# Sequence changes in a minibinder designed against prephenate dehydratase

The target was prephenate dehydratase from *Leifsonia xyli* subsp. *xyli*.

Target sequence: MELHNTVEDAVAALDNPGEAVMACAAYPALHNVVFQNLGTLTIVDAFLMPTHSMISATRPGTDPDDIVTYAAHPAPQSLVPKSAQWTPSTSKSQAASDCAEGRTDACITTSAAAERYGLVTIEDHGPVDMPFTLHAAPSSRHN

Starting binder sequence: NNEDRAYAYFDPENNEYIIVIRYEGDRYEIRVPLDGDGLVYDVTITNLQGGPAEVVQVFQDPDADDPEFTLVLRL

Predicted complex (target, then binder):
């Protein structure tokens, strides 16, 4: 099996019959998939995918009055309370690890990461719909 | 109609996305389980009419802030 470093390279290596790509619109180079493959792939559908919920979490037994710092990736940093101090994390999962290991008092993360690290939910901020596109290769005629 | 459009939802009991697509008259179900870090693993695809389907490659930035993953499929 040949693995590729980028979506663009993987798509360029496909031999077209029945090929499809499903990509998040947030993929930074999505336009390259489209414009480098004109005539071989086209967007044939789009849909919304509701992400799993973002939550605020803390270690079990934490006194709410003792929460000063929140670990959070910059993208959901707006979920950090205005009265709290934001500590940047490199990912949602890293934010949970930072909290679990005591580097911060609380975190913004996913419910799955919180469960994995033994954290308890302070607040559930709900899912976010993200757009995805389906790109399909033209049908092969077995020429 | 709604049966002709792709759709997706998150199943919190199994911590996975379920995605249903159509291609050339067949319907396909894709299951995208997530680990506790939000990373995609063990993606599967099933042609609901019993025909062939496979996941060729999965892409995800491990630093992703959202479900930024891409699937290359053979339908």
């Amino acid at each position: 099996m040949e693995l590729h470093n980028t979506v663009e390279d993987a798509v360029a290596a496909l031999d077209n019959p029945g090929e499809a790509v499903m990509a998040c619109a947030a993929y930074p180079a999505l336009h390259n998939v489209v414009f480098q493959n004109l005539g071989t792939l086209t967007i044939v559908d789009a849909f919304l995918m509701p992400t799993h919920s973002m939550i605020s979490a803390t270690r079990p037994g934490t006194d709410p009055d003792d929460i000063v710092t929140y670990a959070a990736h910059p993208a959901p940093q707006s979920l950090v309370p205005k009265s709290a101090q934001w500590t940047p994390s490199t990912s949602k999962s890293q934010a949970a690890s930072d909290c679990a290991e005591g580097r911060t008092d609380a975190c913004i993360t996913t419910s799955a990461a919180a469960e994995r690290y033994g954290l308890v939910t302070i607040e559930d901020h709900g899912p976010v719909d993200m757009p995805f596109t389906l790109h399909a290769a033209p049908s092969s005629r077995h020429n | 109609n709604n049966e002709d459009r792709a759709y997706a939802y998150f199943d919190p009991e199994n911590n996975e996305y379920i995605i249903v697509i159509r291609y050339e008259g067949d319907r396909y179900e894709i299951r995208v389980p997530l680990d506790g870090d939000g990373l995609v693993y063990d993606v599967t695809i099933t042609n609901l009419q019993g025909g062939p389907a496979e996941v060729v490659q999965v892409f995800q930035d491990p630093d992703a802030d959202d479900p930024e993953f891409t699937l290359v499929l053979r339908l």

All structures and binding effects described here were inferred by computation, not observed in experiments.

## Variant 1

Binder Gly36 was changed to Gln, Phe69 to Leu and Leu71 to Asn. Gly36 had grazed the target, Phe69 had rested against target Met49 and Phe132, and Leu71 had met target Met22 through both backbone and side chain. On assessment, the variant was predicted to fall far short of the starting design. No reliable binding mode emerged, possibly because a smaller side chain and a polar one weakened a hydrophobic patch.

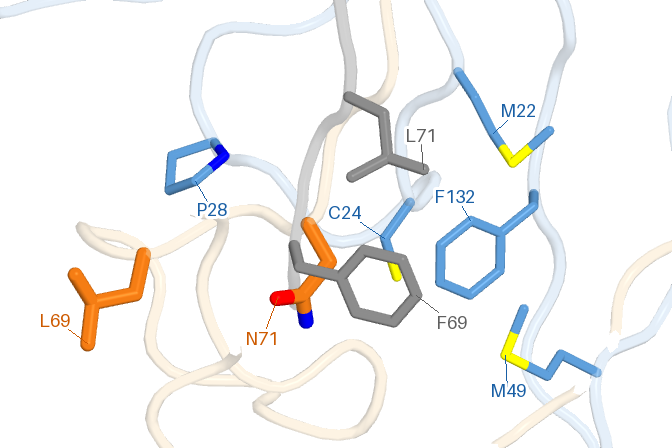
Phe69 to Leu and Leu71 to Asn, overlaid on the starting pose near target Met22, Met49 and Phe132, with old side chains gray, new ones orange and target residues blue. Throughout, dashed lines are the polar contacts of just the one model drawn; the text counts only contacts that most of the models share.

## Variant 2

The binder changes were Asp65 to Glu, Asp66 to Glu and Leu71 to Gln. Asp65 had contacted target Ala75 and Lys92, Asp66 had brushed Lys92, and Leu71 had covered target Met22. Grafting these onto the current lead greatly loosened its predicted grip. The complex could not be modelled confidently; polarity at position 71 was again a plausible cause.

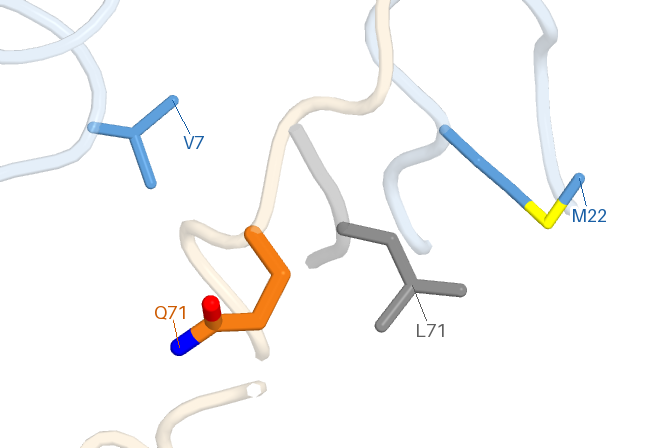
Leu71 to Gln, overlaid on the earlier pose near target Val7 and Met22.

## Variant 3

Binder Leu34 was changed to Ala, Phe59 to Trp and Glu68 to Val. On the target, Leu34 had touched His52, Phe59 had touched Thr6, Val7 and Ala10, and Glu68 had touched Ala26. With these changes present, the predicted hold stayed about the same, and they were not kept. Trp59 met target Val7, Tyr27 and Pro28, and Val68 met target Cys24, perhaps offsetting the fading His52 contact.

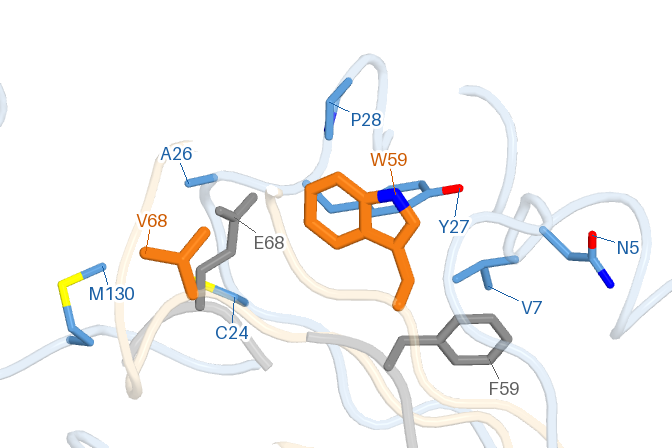
Phe59 to Trp and Glu68 to Val, with target Val7, Cys24, Tyr27 and Pro28.

## Variant 4

This variant changed Asn15 to Trp, Gly36 to Phe and Gln57 to Phe. The first two had only skimmed the target, whereas Gln57 had touched target Leu3 and hydrogen-bonded to the His4 backbone. The binder was computed to underperform the current lead by a wide margin. Its placement was uncertain, and three new aromatic rings may have been too bulky.

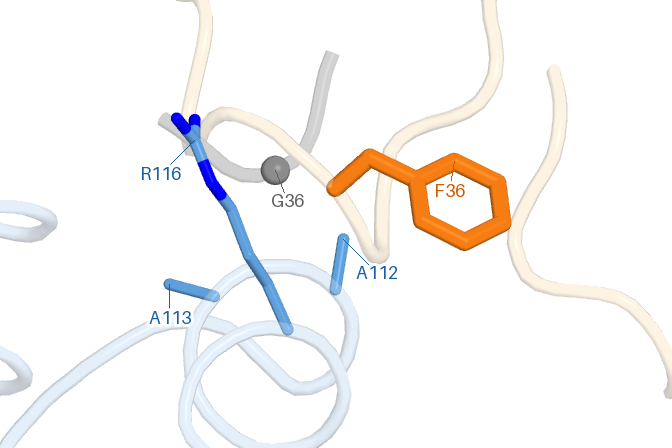
Gly36 to Phe, overlaid on the earlier pose near target Ala112, Ala113 and Arg116.

## Variant 5

Binder Asp37 was changed to Glu, Leu73 to Gln and Leu75 to Lys. Asp37 had hydrogen-bonded to target Ser93, and the leucines had paired backbones with target Ala20 and Gly18, respectively. Adding these changes sharply weakened the modelled grip. No dependable pose remained to show whether the longer acid or the loss of the leucines was responsible.

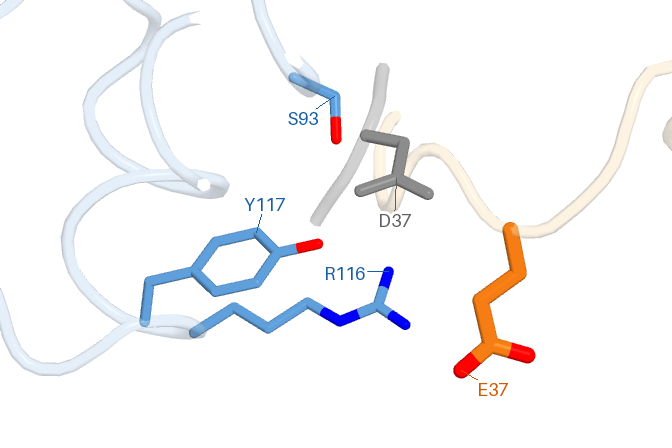
Asp37 to Glu, overlaid on the earlier pose near target Ser93, Arg116 and Tyr117.

## Variant 6

The binder changes were Asn15 to Val, Leu34 to Gln and Asp65 to His. Leu34 and, faintly, Asn15 had touched target His52, while Asp65 had met target Ala75 and Lys92. With all three present, the hold was expected to loosen greatly. The binder could not be placed reliably, leaving the cause unresolved.

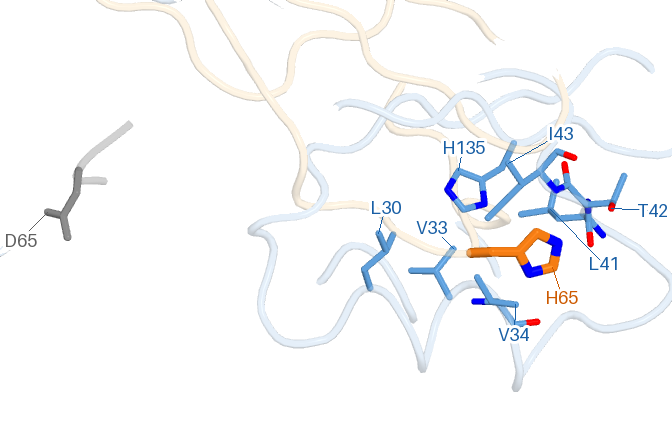
Asp65 to His, overlaid on the earlier pose, with target Leu30, Val33, Val34 and His135.

## Variant 7

Binder Asn1 was changed to Ser, Gly36 to Glu and Leu71 to Ile. Asn1 had made no lasting contact, Gly36 had grazed target Thr110 and Arg116, and Leu71 had engaged target Met22. The variant was predicted to outperform the current lead and replaced it.

Glu36 lay against target Arg116 in a salt bridge and hydrogen-bonded through its backbone to target Thr110. Ile71, still hydrophobic and well suited to a strand, preserved both interactions with Met22. The new charge pair probably explained the gain, although it was not tested alone.

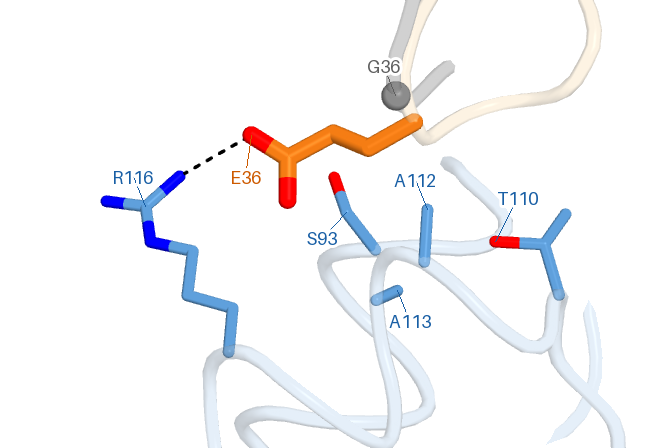
Gly36 to Glu, with target Ser93, Thr110 and Arg116.

## Variant 8

This variant changed Asn2 to Leu, Ala6 to Ser and Gln57 to Val. Asn2 had lacked a stable partner, Ala6 had contacted target Asp45 and Phe47, and Gln57 had met target Leu3 and His4. Grafting these onto the current lead left its predicted grip essentially unchanged, so the lead stood. Ser6 hydrogen-bonded to Asp45, while Val57 lost the glutamine's contacts; the effects may have cancelled.

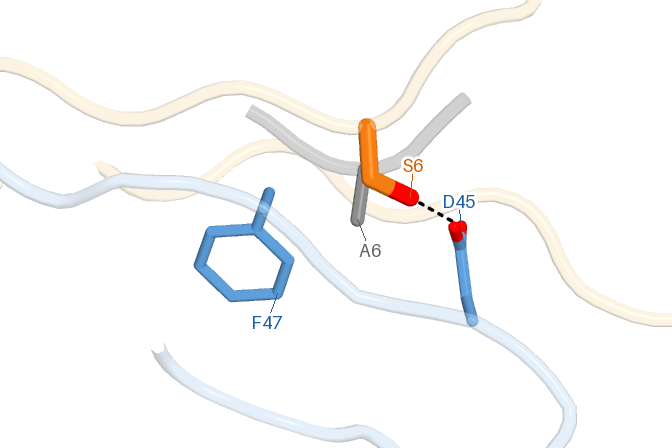
Ala6 to Ser, with target Asp45 and Phe47.

## Variant 9

Binder Ala6 was changed to Arg, Thr70 to Asp and Ile71 to Asn. On the target, Ala6 had adjoined Asp45 and Phe47, Thr70 had touched Val7 and Ala23, and Ile71 had engaged Met22. With these in place, the computed hold slackened severely. No trustworthy pose was found, consistent with a penalty for burying charged and polar groups against nonpolar residues.

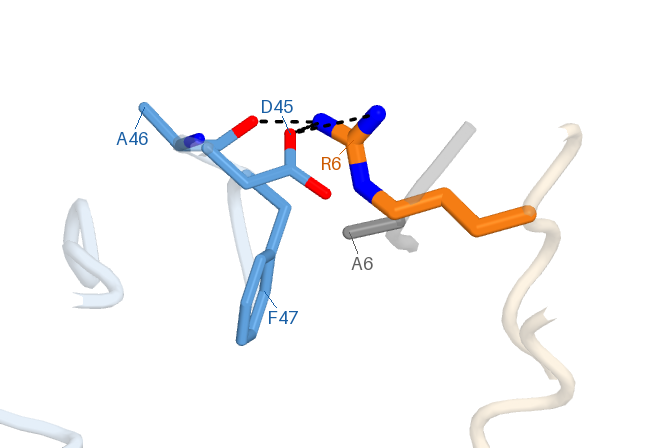
Ala6 to Arg, with target Asp45, Ala46 and Phe47.

## Variant 10

The binder changes were Ile21 to Trp, Asp26 to Gln and Val72 to Met. Ile21 had touched target Leu134 and Val72 target Leu14; Asp26 had no persistent partner. The variant was predicted to perform like the current lead and was not retained. Trp21 additionally reached target Ala20 and Asp45, and Met72 reached target Ala10. However, binder Ile30 and Phe69 left target Met22 and Met49, respectively, suggesting that extra bulk merely redistributed the packing.

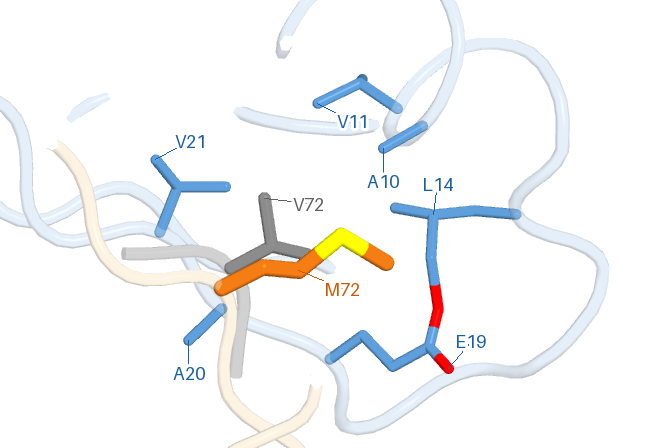
Val72 to Met, with target Ala10, Val11 and Leu14.

## Variant 11

Binder Val56 was changed to Phe, Gln57 to Ser and Leu73 to Lys. Val56 had touched target Leu14, Gln57 had met target Leu3 and His4, and Leu73 had paired with and rested on target Ala20. Introducing these changes greatly loosened the predicted grip. The pose was indeterminate, but crowding at position 56 or a buried charge at 73 could have contributed.

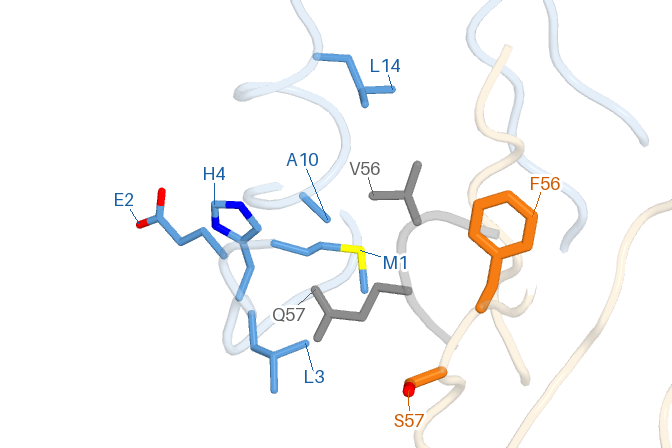
Gln57 to Ser and Val56 to Phe, overlaid on the earlier pose near target Leu3, His4 and Leu14.

## Variant 12

This variant changed Ala6 to Phe, Tyr17 to Trp and Asp37 to Glu. On the target, Ala6 had met Asp45 and Phe47, Tyr17 had contacted Met49, Thr51 and His52, and Asp37 had hydrogen-bonded to Lys92 and Ser93. With these present, the hold was predicted to weaken greatly. All three positions lost their hydrogen bonds, and binder Glu36 lost target Thr110 and Arg116. Glutamate keeps aspartate's charge, so its extra length may have unsettled this loop.

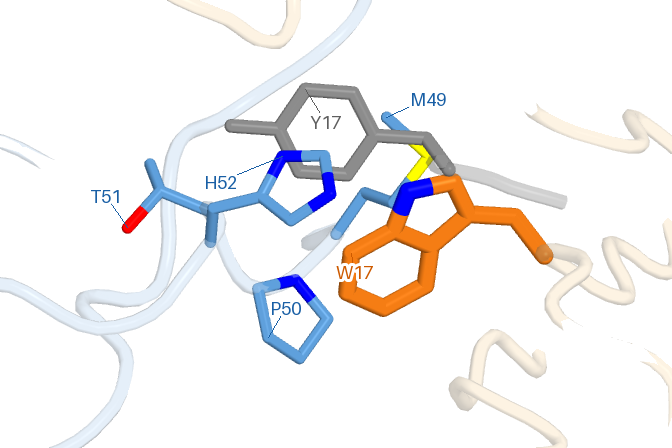
Tyr17 to Trp, with target Met49, Pro50, Thr51 and His52.

## Variant 13

Binder Ala6 was changed to Ser, Glu24 to Thr and Thr44 to Ser. Ala6 had contacted target Asp45 and Phe47, Glu24 had brushed the target's C-terminal tail, and Thr44 had no steady partner. On assessment, the variant was predicted to surpass the current lead, and all three changes were carried forward.

Ser6 hydrogen-bonded to Asp45 while staying against Phe47, which binder Ile21 now also reached. Binder Ile71 and Leu75 lost side-chain packing but kept their backbone pairing. A small hydroxyl plausibly suited the target carboxylate, but the same change had brought no net gain in variant 8, so credit remained uncertain.

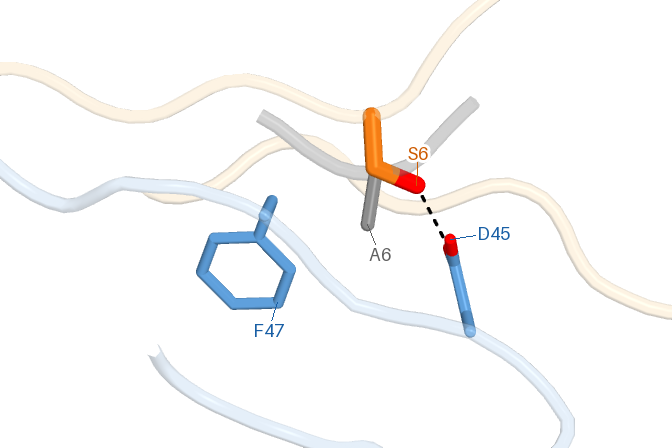
Ala6 to Ser, beside target Asp45 and Phe47.

## Variant 14

The binder changes were Ala8 to Lys, Arg74 to Ser and Leu75 to Ile. Ala8 had nestled against target Phe47 and Met49, Arg74 had formed a salt bridge with target Glu19, and Leu75 had paired with target Gly18. Grafting these onto the current lead greatly weakened its computed grip. Lys8 lost Phe47 and the salt bridge disappeared, while Ile75 kept its pairing. A long, charged residue probably fitted poorly in alanine's nonpolar niche.

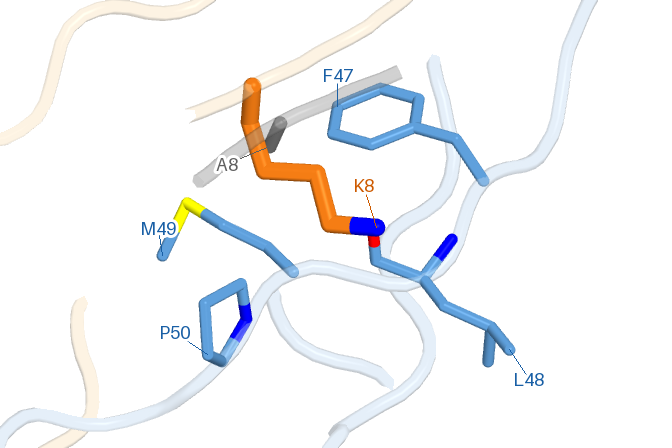
Ala8 to Lys, with target Phe47 and Met49.

## Variant 15

Binder Asp63 was changed to Ser, Arg74 to Asn and Leu75 to Thr. Asp63 had skimmed target His73 and Ala75, while Arg74 and Leu75 had engaged target Glu19 and Gly18. With these in place, the expected hold was about the same, and the current lead was kept. Asn74 touched Glu19 without a salt bridge, and Thr75 lost the backbone bond. These terminal interactions seemed dispensable, although new packing by binder Tyr23 and Glu36 may have compensated.

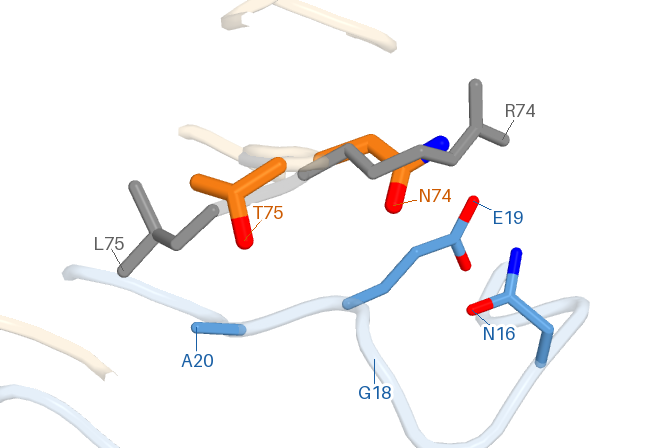
Arg74 to Asn and Leu75 to Thr, with target Gly18, Glu19 and Ala20.

## Variant 16

This variant changed Ile19 to Pro, Asp37 to Leu and Phe69 to Met. Ile19 had touched target Met22, Phe47 and Met49, Asp37 had hydrogen-bonded to target Ser91, Lys92 and Ser93, and Phe69 had covered target Met49 and Phe132. The binder was predicted to trail the current lead badly. No credible pose resulted; proline may have disrupted its strand, and leucine could not supply aspartate's side-chain hydrogen bonds.

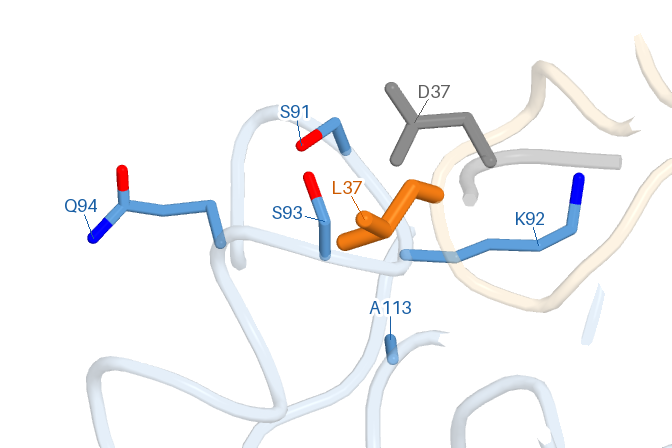
Asp37 to Leu, overlaid on the earlier pose near target Ser91, Lys92 and Ser93.

## Variant 17

Binder Phe10 was changed to Pro, Tyr17 to Trp and Glu36 to Thr. Phe10 had rested on target His52, Tyr17 had met target Met49, Thr51 and His52, and Glu36 had engaged target Thr110 and Arg116. Adding these changes sharply loosened the modelled grip. Pro10 scarcely reached His52, Trp17 hydrogen-bonded to the target Pro50 backbone instead, and Thr36 traded the Arg116 salt bridge for a hydrogen bond. Both the strand proline and the missing charge were plausible causes.

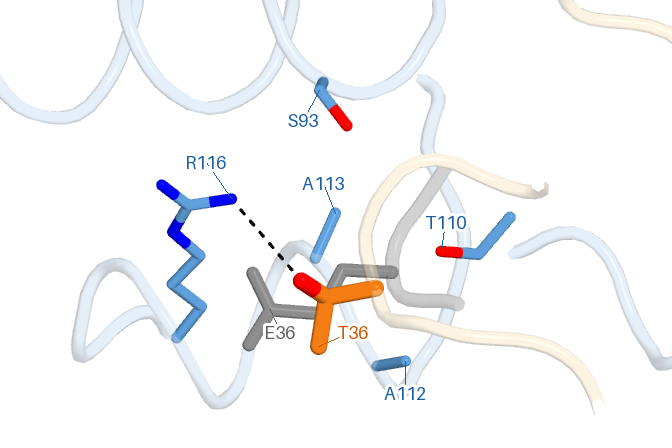
Glu36 to Thr, with target Thr110, Ala112 and Arg116.

## Variant 18

The binder changes were Ser6 to Gln, Glu36 to Gly and Pro67 to Phe. On the target, Ser6 had met Asp45 and Phe47, Glu36 had engaged Thr110 and Arg116, and Pro67 had sat among Met49, Thr51, Met130 and Phe132. With these present, the predicted hold loosened. Gln6 lost Phe47, Gly36 lost the salt bridge, and Phe67 exchanged Met49 and Phe132 for target Cys24. Any of these losses could have mattered.

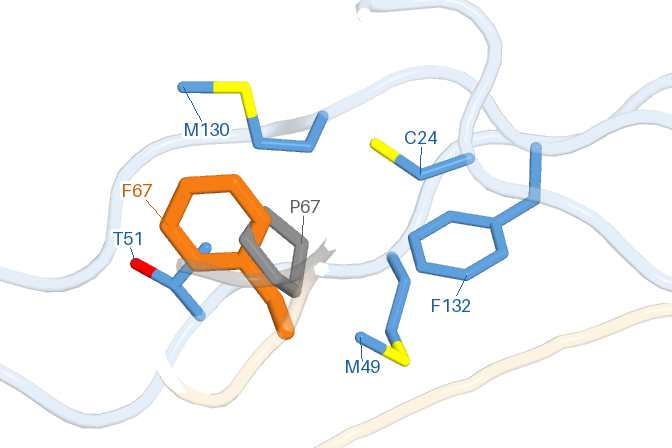
Pro67 to Phe, with target Cys24, Met49, Thr51, Met130 and Phe132.

## Variant 19

Binder Tyr9 was changed to Arg, Ile19 to Leu and Leu34 to Met. Tyr9 had grazed target Pro50, Ile19 had touched target Met22, Phe47 and Met49, and Leu34 had met target His52. The variant was computed to underperform the current lead. The new residues kept the same partners, offering no direct explanation, although binder Asp37 lost hydrogen bonds to target Ser91 and Lys92.

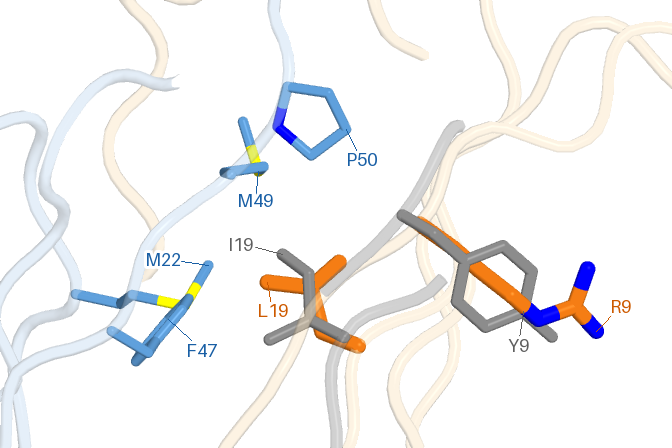
Ile19 to Leu and Tyr9 to Arg, with target Met22, Phe47, Met49 and Pro50.

## Final design and target preferences

Variant 13 was the best design and was predicted to bind far better than the start. It combined Asn1 to Ser, Ala6 to Ser, Glu24 to Thr, Gly36 to Glu, Thr44 to Ser and Leu71 to Ile.

Final binder sequence: SNEDRSYAYFDPENNEYIIVIRYTGDRYEIRVPLDEDGLVYDVSITNLQGGPAEVVQVFQDPDADDPEFTIVLRL

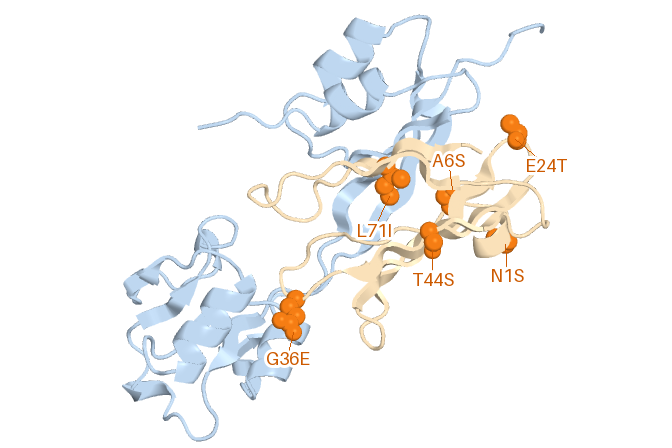
The final complex, with the target pale blue, the binder pale orange and side chains differing from the start as orange spheres.

Because changes were always tested in groups, preferences at single positions remained inferences. The predictions favored backbone pairing of binder residues 71 and 73 with target Met22 and Ala20, with aliphatic side chains at both positions. Alongside, binder Ala8, Tyr17, Ile19, Ile21, Pro67 and Phe69 covered the hydrophobic surface around target Met22, Phe47, Met49 and Phe132. At the polar sites, the models favored Glu36 opposite target Arg116, the short acid Asp37 against target Ser91 to Ser93, and a small residue such as Ser6 beside target Asp45.

The predictions disfavored variants with polar or charged residues at binder positions 8, 71 or 73, proline in the strands at 10 or 19, large residues at 6, or replacements for Glu36 or Asp37. Larger hydrophobic side chains at 21, 59 and 72 appeared tolerated but brought no predicted gain.